# Nanobody variants against a bacterial plasmid stabilization protein

Target, a bacterial plasmid stabilization protein: MGAYEVGFGSAAVEKNFAKELSRLDRCALLRIKEAIASLGDEPRPKGKKMKALRPPIRVFAFLAQYRIRVGDYRILYDVDDEHRRVVLLALRRRSEKTYR

Starting nanobody: QVQLQESGGGLVQAGGSLRLSCTTSGFSFLINALSWFRQAPGEEREFVGAIAPASGRTDYADSVKGRFTISRDNAKNTFYLQMNSLKTEDTAVYYCAARTRFFEKPNDESAYAYWGQGTQVTVSS

Backbone model:
């Protein structure tokens, strides 16, 4: 299996995601970096950290179909199997409301 | 948020080889395409080639196919452009560029938000 490319669908999503990345301390940033790389290798990991979202969560013009927990954070994302892409949508703290 | 730095340019005789490096830093783990562009004096900037870092897929301009190869060293956060069988018409400033968003074509210059400063390659006859 070829790895999935990881990236953003729009500038607005990237700007907000990068803003959250810049707020992380070094330890949290390293964990998020590793988690993102791991999603490229396996976009639907097994285990308690991953959840398929029902209903999906809207982020701008996109729908996050999955989330993965990383310490105090969650990564919301979608998977495009046709193009082998992981579409990063949001980085949120556990205390933030994820549903709306 | 992503920084790029080219190196490895210089003077080389026609028929020779040269390897350029593009070292990435910042949130470089978000890069999903890395491309090389070049610009000769008085010319428009032109696409040379691109690599999708995770899959390793590459694409090249017709003028360099078979002579140039793009590769990646993940441990060093560095991409390379190996240039073989160099011709005088390869003389240019070479730029690396990166994107973090998905686009249809790797040669679309406007899709690349992050650029290095360029490195000069001069091929003498």
């Amino acid at each position: 299996m070829g790895a999935y490319e990881v990236g953003f669908g729009s500038a607005a999503v990237e700007k907000n995601f990068a803003k959250e990345l810049s707020r992380l301390d070094r330890c949290a940033l390293l964990r998020i970096k590793e988690a993102i790389a791991s999603l490229g290798d396996e976009p639907r990991p097994k285990g308690k950290k991953m959840k398929a979202l029902r209903p999906p969560i809207r982020v701008f013009a996109f729908l996050a179909q999955y989330r993965i927990r990383v310490g105090d954070y969650r990564i919301l994302y979608d998977v495009d199997d046709e193009h082998r892409r992981v579409v990063l949508l949001a980085l949120r703290r556990r205390s933030e409301k994820t549903y709306r | 948020q992503v920084q790029l730095q080219e190196s490895g340019g210089g003077l080389v005789q026609a028929g020779g080889s040269l390897r350029l490096s593009c070292t990435t830093s910042g949130f470089s783990f978000l890069i999903n395409a890395l491309s090389w562009f070049r610009q000769a004096p008085g010319e428009e900037r032109e696409f040379v080639g691109a690599i999708a870092p995770a899959s390793g897929r590459t694409d090249y301009a017709d003028s360099v196919k078979g002579r140039f190869t793009i590769s990646r060293d993940n441990a060093k956060n560095t991409f390379y452009l190996q240039m073989n069988s160099l011709k005088t018409e390869d003389t240019a400033v070479y730029y690396c560029a990166a994107r973090t968003r998905f686009f249809e074509k790797p040669n679309d210059e406007s899709a690349y938000a992050y650029w290095g400063q360029g490195t000069q390659v001069t091929v003498s006859s």

The site combines a strand and adjoining loop (target E5 to S10), a helical surface (including target E14, L21 and L29) and another strand (target R85 to V87). The nanobody's CDR1 lies mainly against the helices, CDR2 sits by target E5, and CDR3 runs past target F8. Numbering is sequential along each chain and follows no antibody scheme.

All structures and outcomes here are computed predictions, untested by experiment. Each mutant is compared with the parent sequence, meaning the best design up to that point.

## F103→I

Binder F103, in CDR3, only grazes target R85. With isoleucine there, the prediction is about level and the parent sequence stays. I103 makes the same marginal contact, suggesting that the ring contributes little.

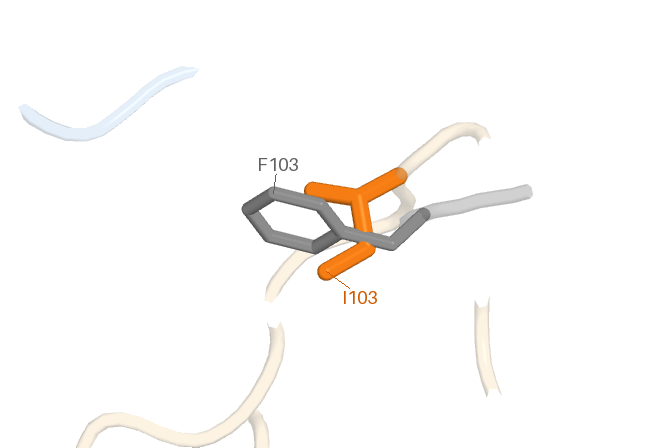
F103→I, with the old side chain gray and the new one orange; target residues, blue in close-ups, are too distant to appear here. Here and below, any dashes link polar atoms that lie close in one sampled model; the discussion ignores those that don't recur across predictions.

## F27→I

In CDR1, binder F27 rests against target L21, S22 and L29. The mutant is a poorer predicted binder and is dropped. I27 reaches only target L21, so the smaller, branched side chain probably covers too little of this largely nonpolar patch.

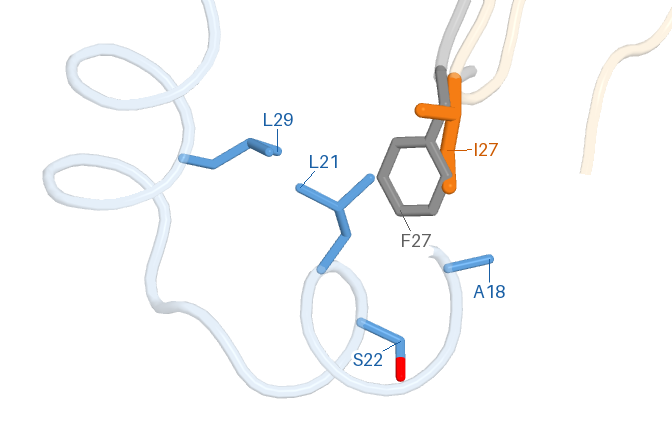
F27→I beside target A18, L21, S22 and L29.

## A52→R

Binder A52, in CDR2, lies against target E5. Arginine comes out ahead in the prediction and joins the parent sequence.

R52 keeps the contact and adds a salt bridge to target E5. Binder R99 now also pairs with that glutamate, while binder S55 loses its hydrogen bonds to it. Positive charge around the carboxylate appears to outweigh that loss.

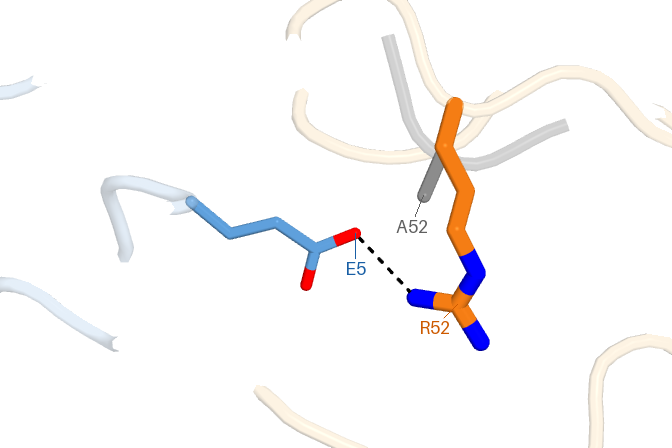
A52→R beside target E5.

## T100→R + R101→N

In CDR3, binder T100 touches target F8, shares a backbone hydrogen bond with it and also hydrogen-bonds to target E14. Binder R101 lies along target F8, S10 and A11 and forms a salt bridge with E14. The mutant falls far behind in the prediction and is discarded.

R100 keeps the backbone bond and makes its own salt bridge to target E14, but N101 only skims the surface. An arginine one position earlier seems unable to compensate, although this mutant cannot separate the two replacements.

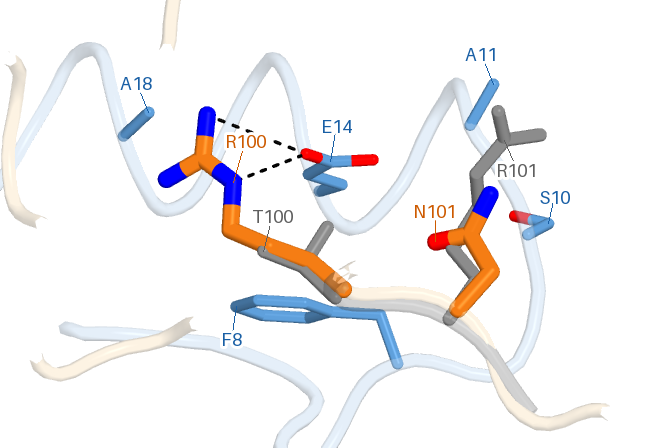
T100→R + R101→N with target F8, S10, A11, E14 and A18.

## F102→W

Binder F102, in CDR3, spans target E5 to F8 and R85 to V87, and its backbone hydrogen-bonds to that of F8. Tryptophan makes little predicted difference and is not kept. W102 covers nearly the same surface and trades the backbone bond for a hydrogen bond to target E5, changes that may cancel.

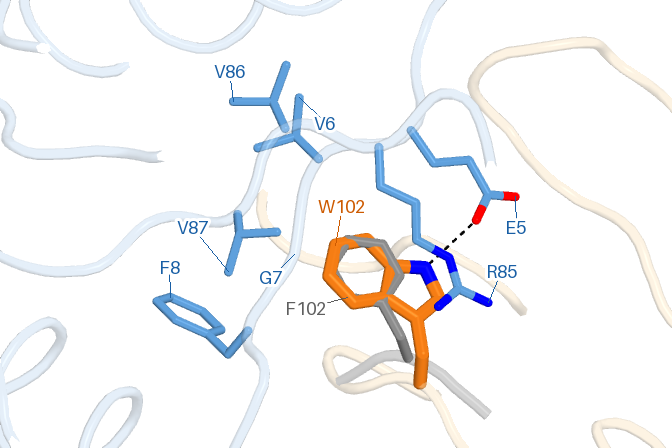
F102→W against target E5 to F8 and R85 to V87.

## R101→S

This replacement shortens the binder arginine that contacts target F8, S10, A11 and E14. The result is a far poorer predicted binder, so R101 stays.

S101 merely brushes target F8. Elsewhere, binder R99 loses its salt bridge to target E5, and binder L30 gains contact with target L21. A small polar side chain probably leaves too much of the surface uncovered.

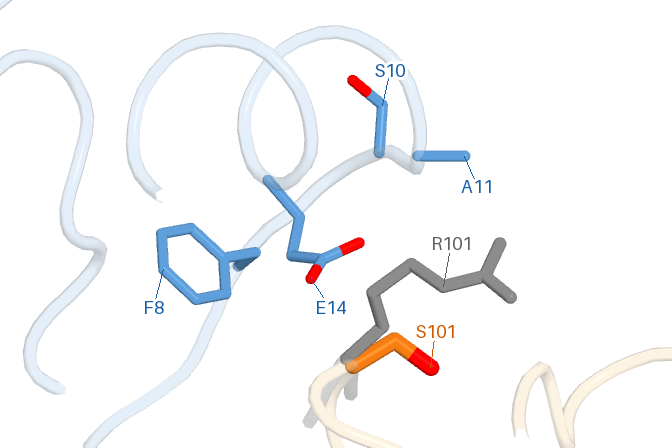
R101→S with target F8, S10, A11 and E14.

## N32→G

Binder N32, in CDR1, hydrogen-bonds to the backbone of target V6. Glycine puts the mutant far behind in the prediction and is set aside. G32 has no lasting contact with the target. Losing the side chain beside the strand may be the cause, and glycine could also loosen the loop.

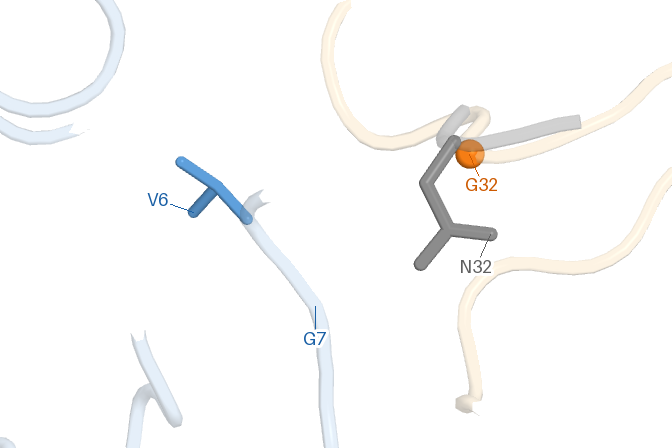
N32→G beside target V6 and G7.

## L30→V

In the parent sequence, CDR1 residue L30 leans on target F8. Valine comes out behind in the prediction, and leucine stays. V30 still meets F8 and binder A54 picks up target A3, but binder F27 loses target S22 and binder F29 loses target L21 and L29. The shorter, β-branched residue may change how CDR1 sits on the helices.

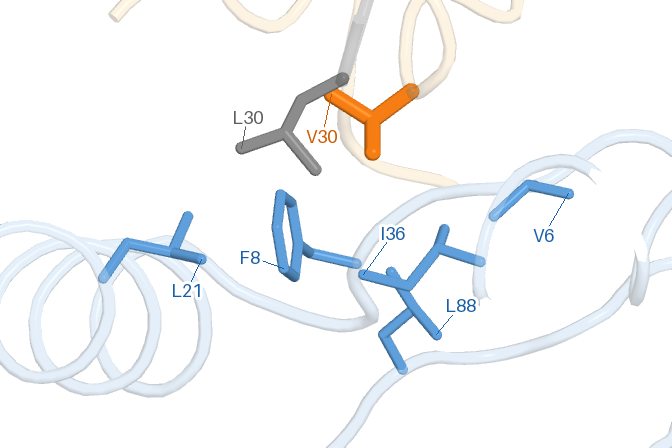
L30→V among target V6, F8, L21, I36 and L88.

## L30→I

Here the binder leucine touching target F8 becomes its isomer. This mutant is a poorer predicted binder and is also dropped. I30 keeps the contact, so the contacts do not explain the result. Since valine and isoleucine both branch next to the backbone, shape may matter more than size.

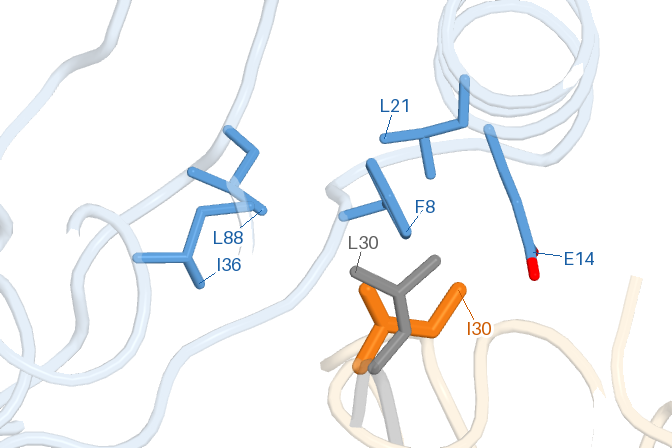
L30→I among target F8, E14, L21, I36 and L88.

## F102→I

The ring of binder F102 bridges both target strands, while its backbone pairs with target F8. The mutant roughly ties in the prediction, leaving the parent sequence unchanged.

I102 retains the backbone bond and contacts with target G7, R85 and V87, which may be enough here. Binder L30 gains target L21, while binder R101 loses its contact with target A11 and its salt bridge to E14.

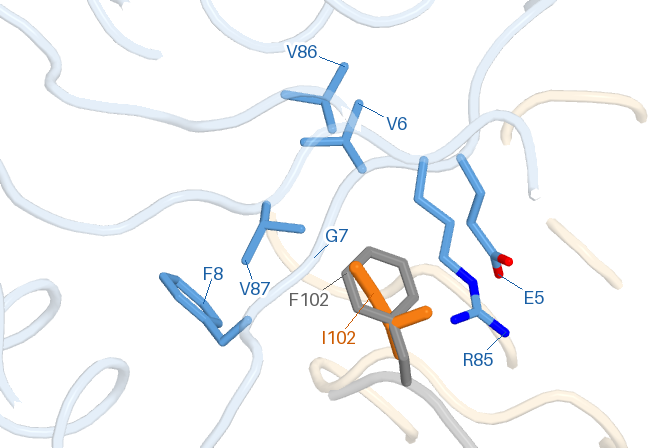
F102→I against target E5 to F8 and R85 to V87.

## E104→G

Binder E104, in CDR3, makes no persistent contact with the target. Glycine gives a better predicted binder and is carried forward.

G104 makes no such contact either. Binder T100 and F102 lie less closely against target F8, and binder R101 loses target S10, so the contacts do not account for the gain. Glycine may ease the loop's conformation, or removing a negative charge may suit a site containing target E5 and E14.

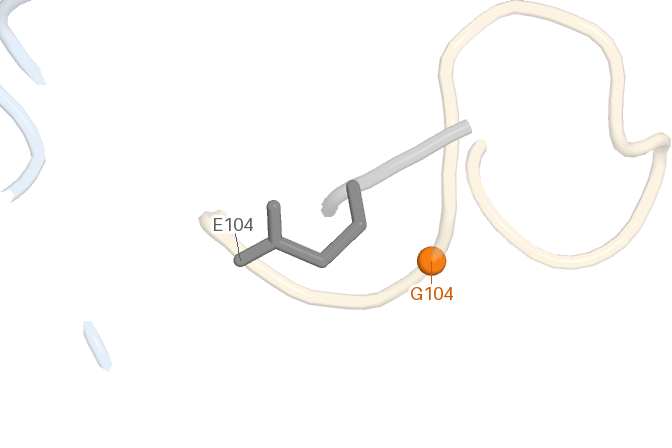
E104→G, with the old binder laid onto the new pose and no target residue near enough to draw.

## F103→Q + P106→L

Neither F103 nor P106, both in the binder's CDR3, steadily touches the target in the parent sequence. Together the replacements come out ahead in the prediction, and both are adopted.

Q103 grazes target S10, while L106 stays off the interface. Binder R101 regains S10, and binder R99 comes near the similarly charged target R85. A change in loop shape is plausible, but neither replacement can be credited alone.

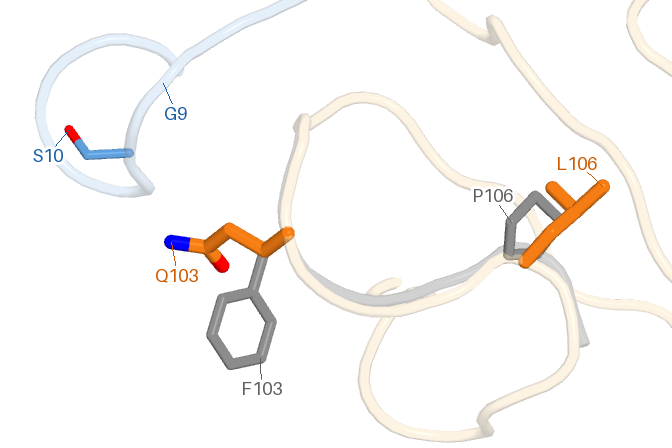
F103→Q + P106→L with target G9 and S10.

## F27→W

Binder F27 now covers target A18, L21, S22 and L29. With tryptophan, the mutant falls behind in the prediction and is not retained.

W27 loses target L29. New contacts appear from binder F29 to target I36 and binder A54 to target E5, and binder Q103 hydrogen-bonds to the backbone of target G9. Isoleucine also loses L29, suggesting that phenylalanine fits this patch better than either alternative.

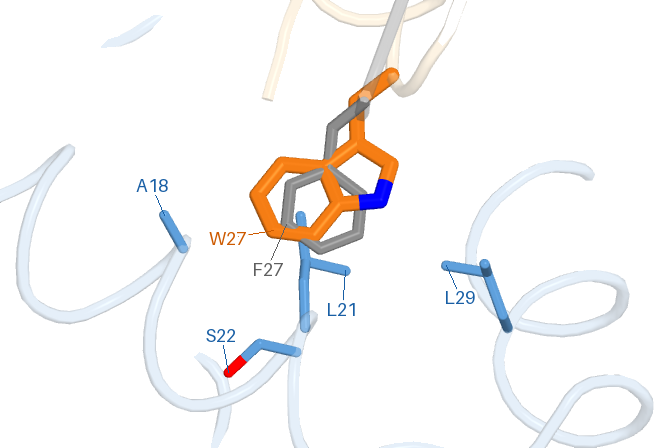
F27→W beside target A18, L21, S22 and L29.

## R52→D + F102→I

Binder R52 forms a salt bridge with target E5, and binder F102 contacts target E5 to G7, R85, V87 and the F8 backbone. The pair yields a poorer predicted binder, so the parent sequence stands.

D52 has no stable contact, and I102 gives up target E5 and V6. Because F102→I alone is about neutral in an earlier parent sequence, the likelier cause is aspartate, which removes a salt bridge and may repel E5.

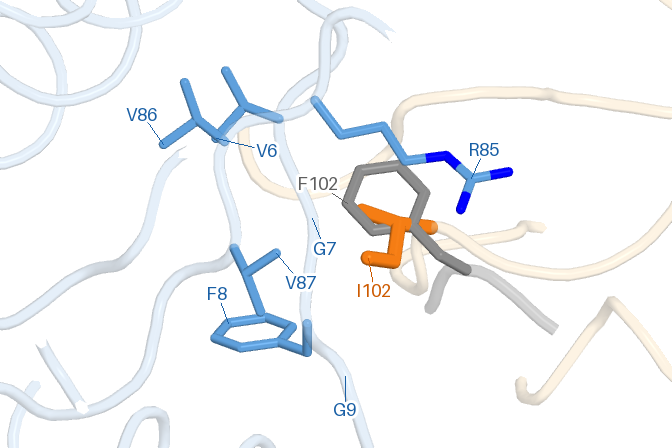
The F102→I replacement with target V6 to G9 and R85 to V87.

## N32→S + R101→N

Binder N32 bonds to the backbone of target V6, while binder R101 meets target F8, S10, A11 and E14. This mutant comes out behind in the prediction, and neither replacement is kept.

S32 only brushes the strand, and N101 holds just target F8. Binder R52 and R99 lose their salt bridges and F102 its backbone bond, although binder L30 and A54 gain contacts. A looser hold along the strand may be responsible, with each replacement's share unclear.

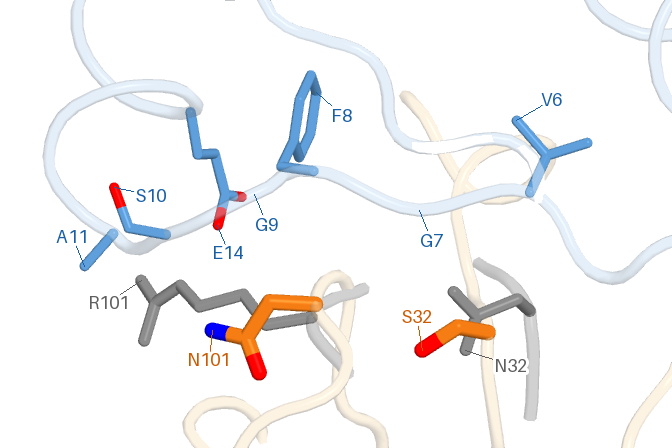
N32→S + R101→N with target V6 to A11 and E14.

## R101→N

Binder R101, which lies on target F8, S10 and A11 and pairs with E14, now changes to asparagine alone. Predicted binding is far poorer, and arginine remains.

N101 touches target F8 and S10 but not A11 or E14, and binder R52 comes near the positive target R85. Like serine, asparagine may be too short and polar for this surface. The contacts do not explain why the drop is smaller when N32→S accompanies it.

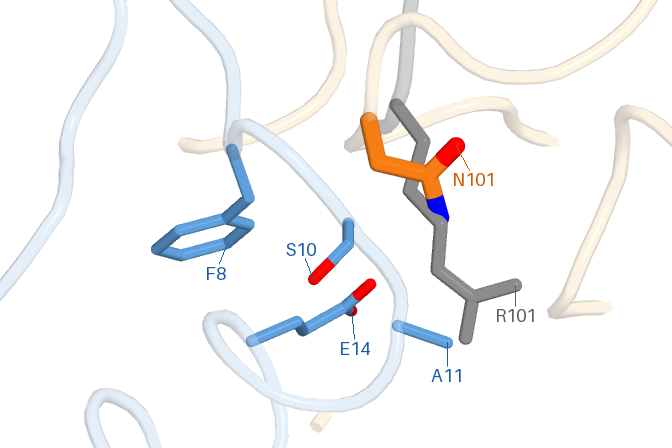
R101→N with target F8, S10, A11 and E14.

## Q103→L + D108→E

In CDR3, binder Q103 lightly touches target S10, and binder D108 has no regular partner on the target. The prediction hardly moves, and the parent sequence is retained. L103 grazes target G9 and E108 remains unengaged, consistent with both positions being peripheral.

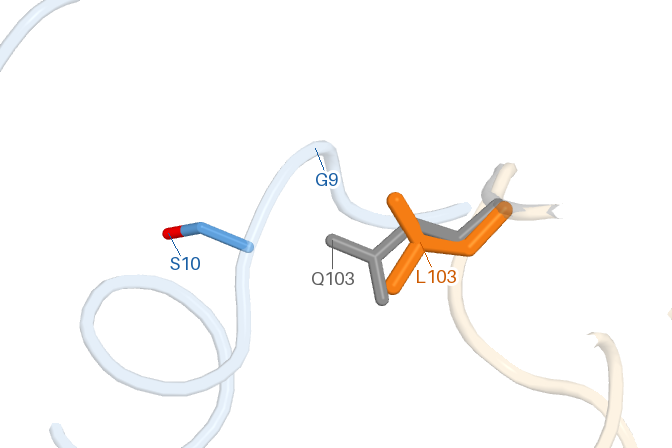
The Q103→L replacement near target G9 and S10.

## R101→V

Valine replaces the binder arginine that covers target F8, S10 and A11 and forms a salt bridge with E14. The mutant is about even in the prediction and does not displace the parent sequence.

V101 lies against target F8, S10 and E14, suggesting that nonpolar contact can stand in for the charged side chain. Binder N32 loses its hydrogen bond, and binder R52 and R99 their salt bridges. A new contact from binder F29 to target I36 and a backbone hydrogen bond from binder A54 to target E5 may help offset this.

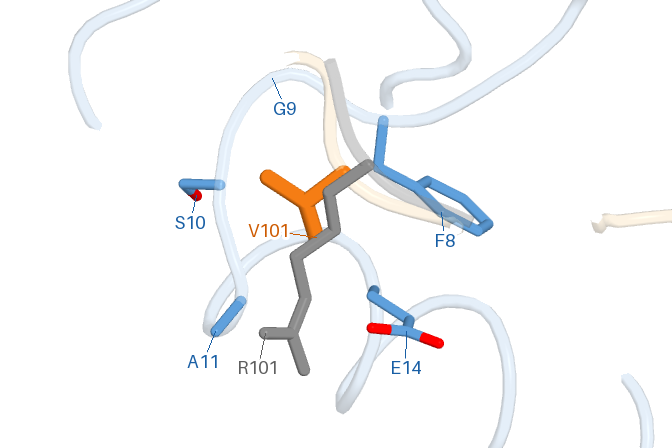
R101→V with target F8 to A11 and E14.

## A52→R + F103→Q + E104→G + P106→L

The best design overall carries these four replacements. It comes out far ahead of the starting nanobody in the prediction, and its interface is modelled with confidence.

Final sequence: QVQLQESGGGLVQAGGSLRLSCTTSGFSFLINALSWFRQAPGEEREFVGAIRPASGRTDYADSVKGRFTISRDNAKNTFYLQMNSLKTEDTAVYYCAARTRFQGKLNDESAYAYWGQGTQVTVSS

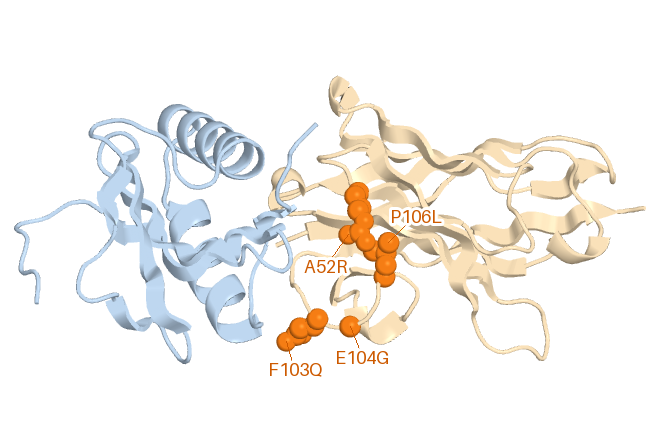
The final complex, with the target pale blue, the binder pale orange and the side chains that differ from the start as orange spheres.

## What the predictions favor

On the target's helical side, the predictions favor a hydrophobic CDR1, with binder F27 and F29 over target L21 and L29, and binder L30 against target F8. Along the strand and loop, binder N32 bonds to the backbone of target V6, and binder T100 and F102 to that of F8. Binder position 102 accepts phenylalanine, tryptophan or isoleucine.

Near target E5, the predictions favor positive charge, supplied by binder R52 and R99. Target E14 is met by binder T100, R101 and Y114. Position 101 does about as well with valine as with arginine, so covering the surface seems to matter more there than charge. CDR3 positions with little direct contact also count, with G104 and the Q103 and L106 pair preferred.

The binder replacements to avoid, by these predictions, are serine or asparagine at 101, glycine at 32, β-branched residues at 30, isoleucine or tryptophan at 27, and probably an acidic residue at 52.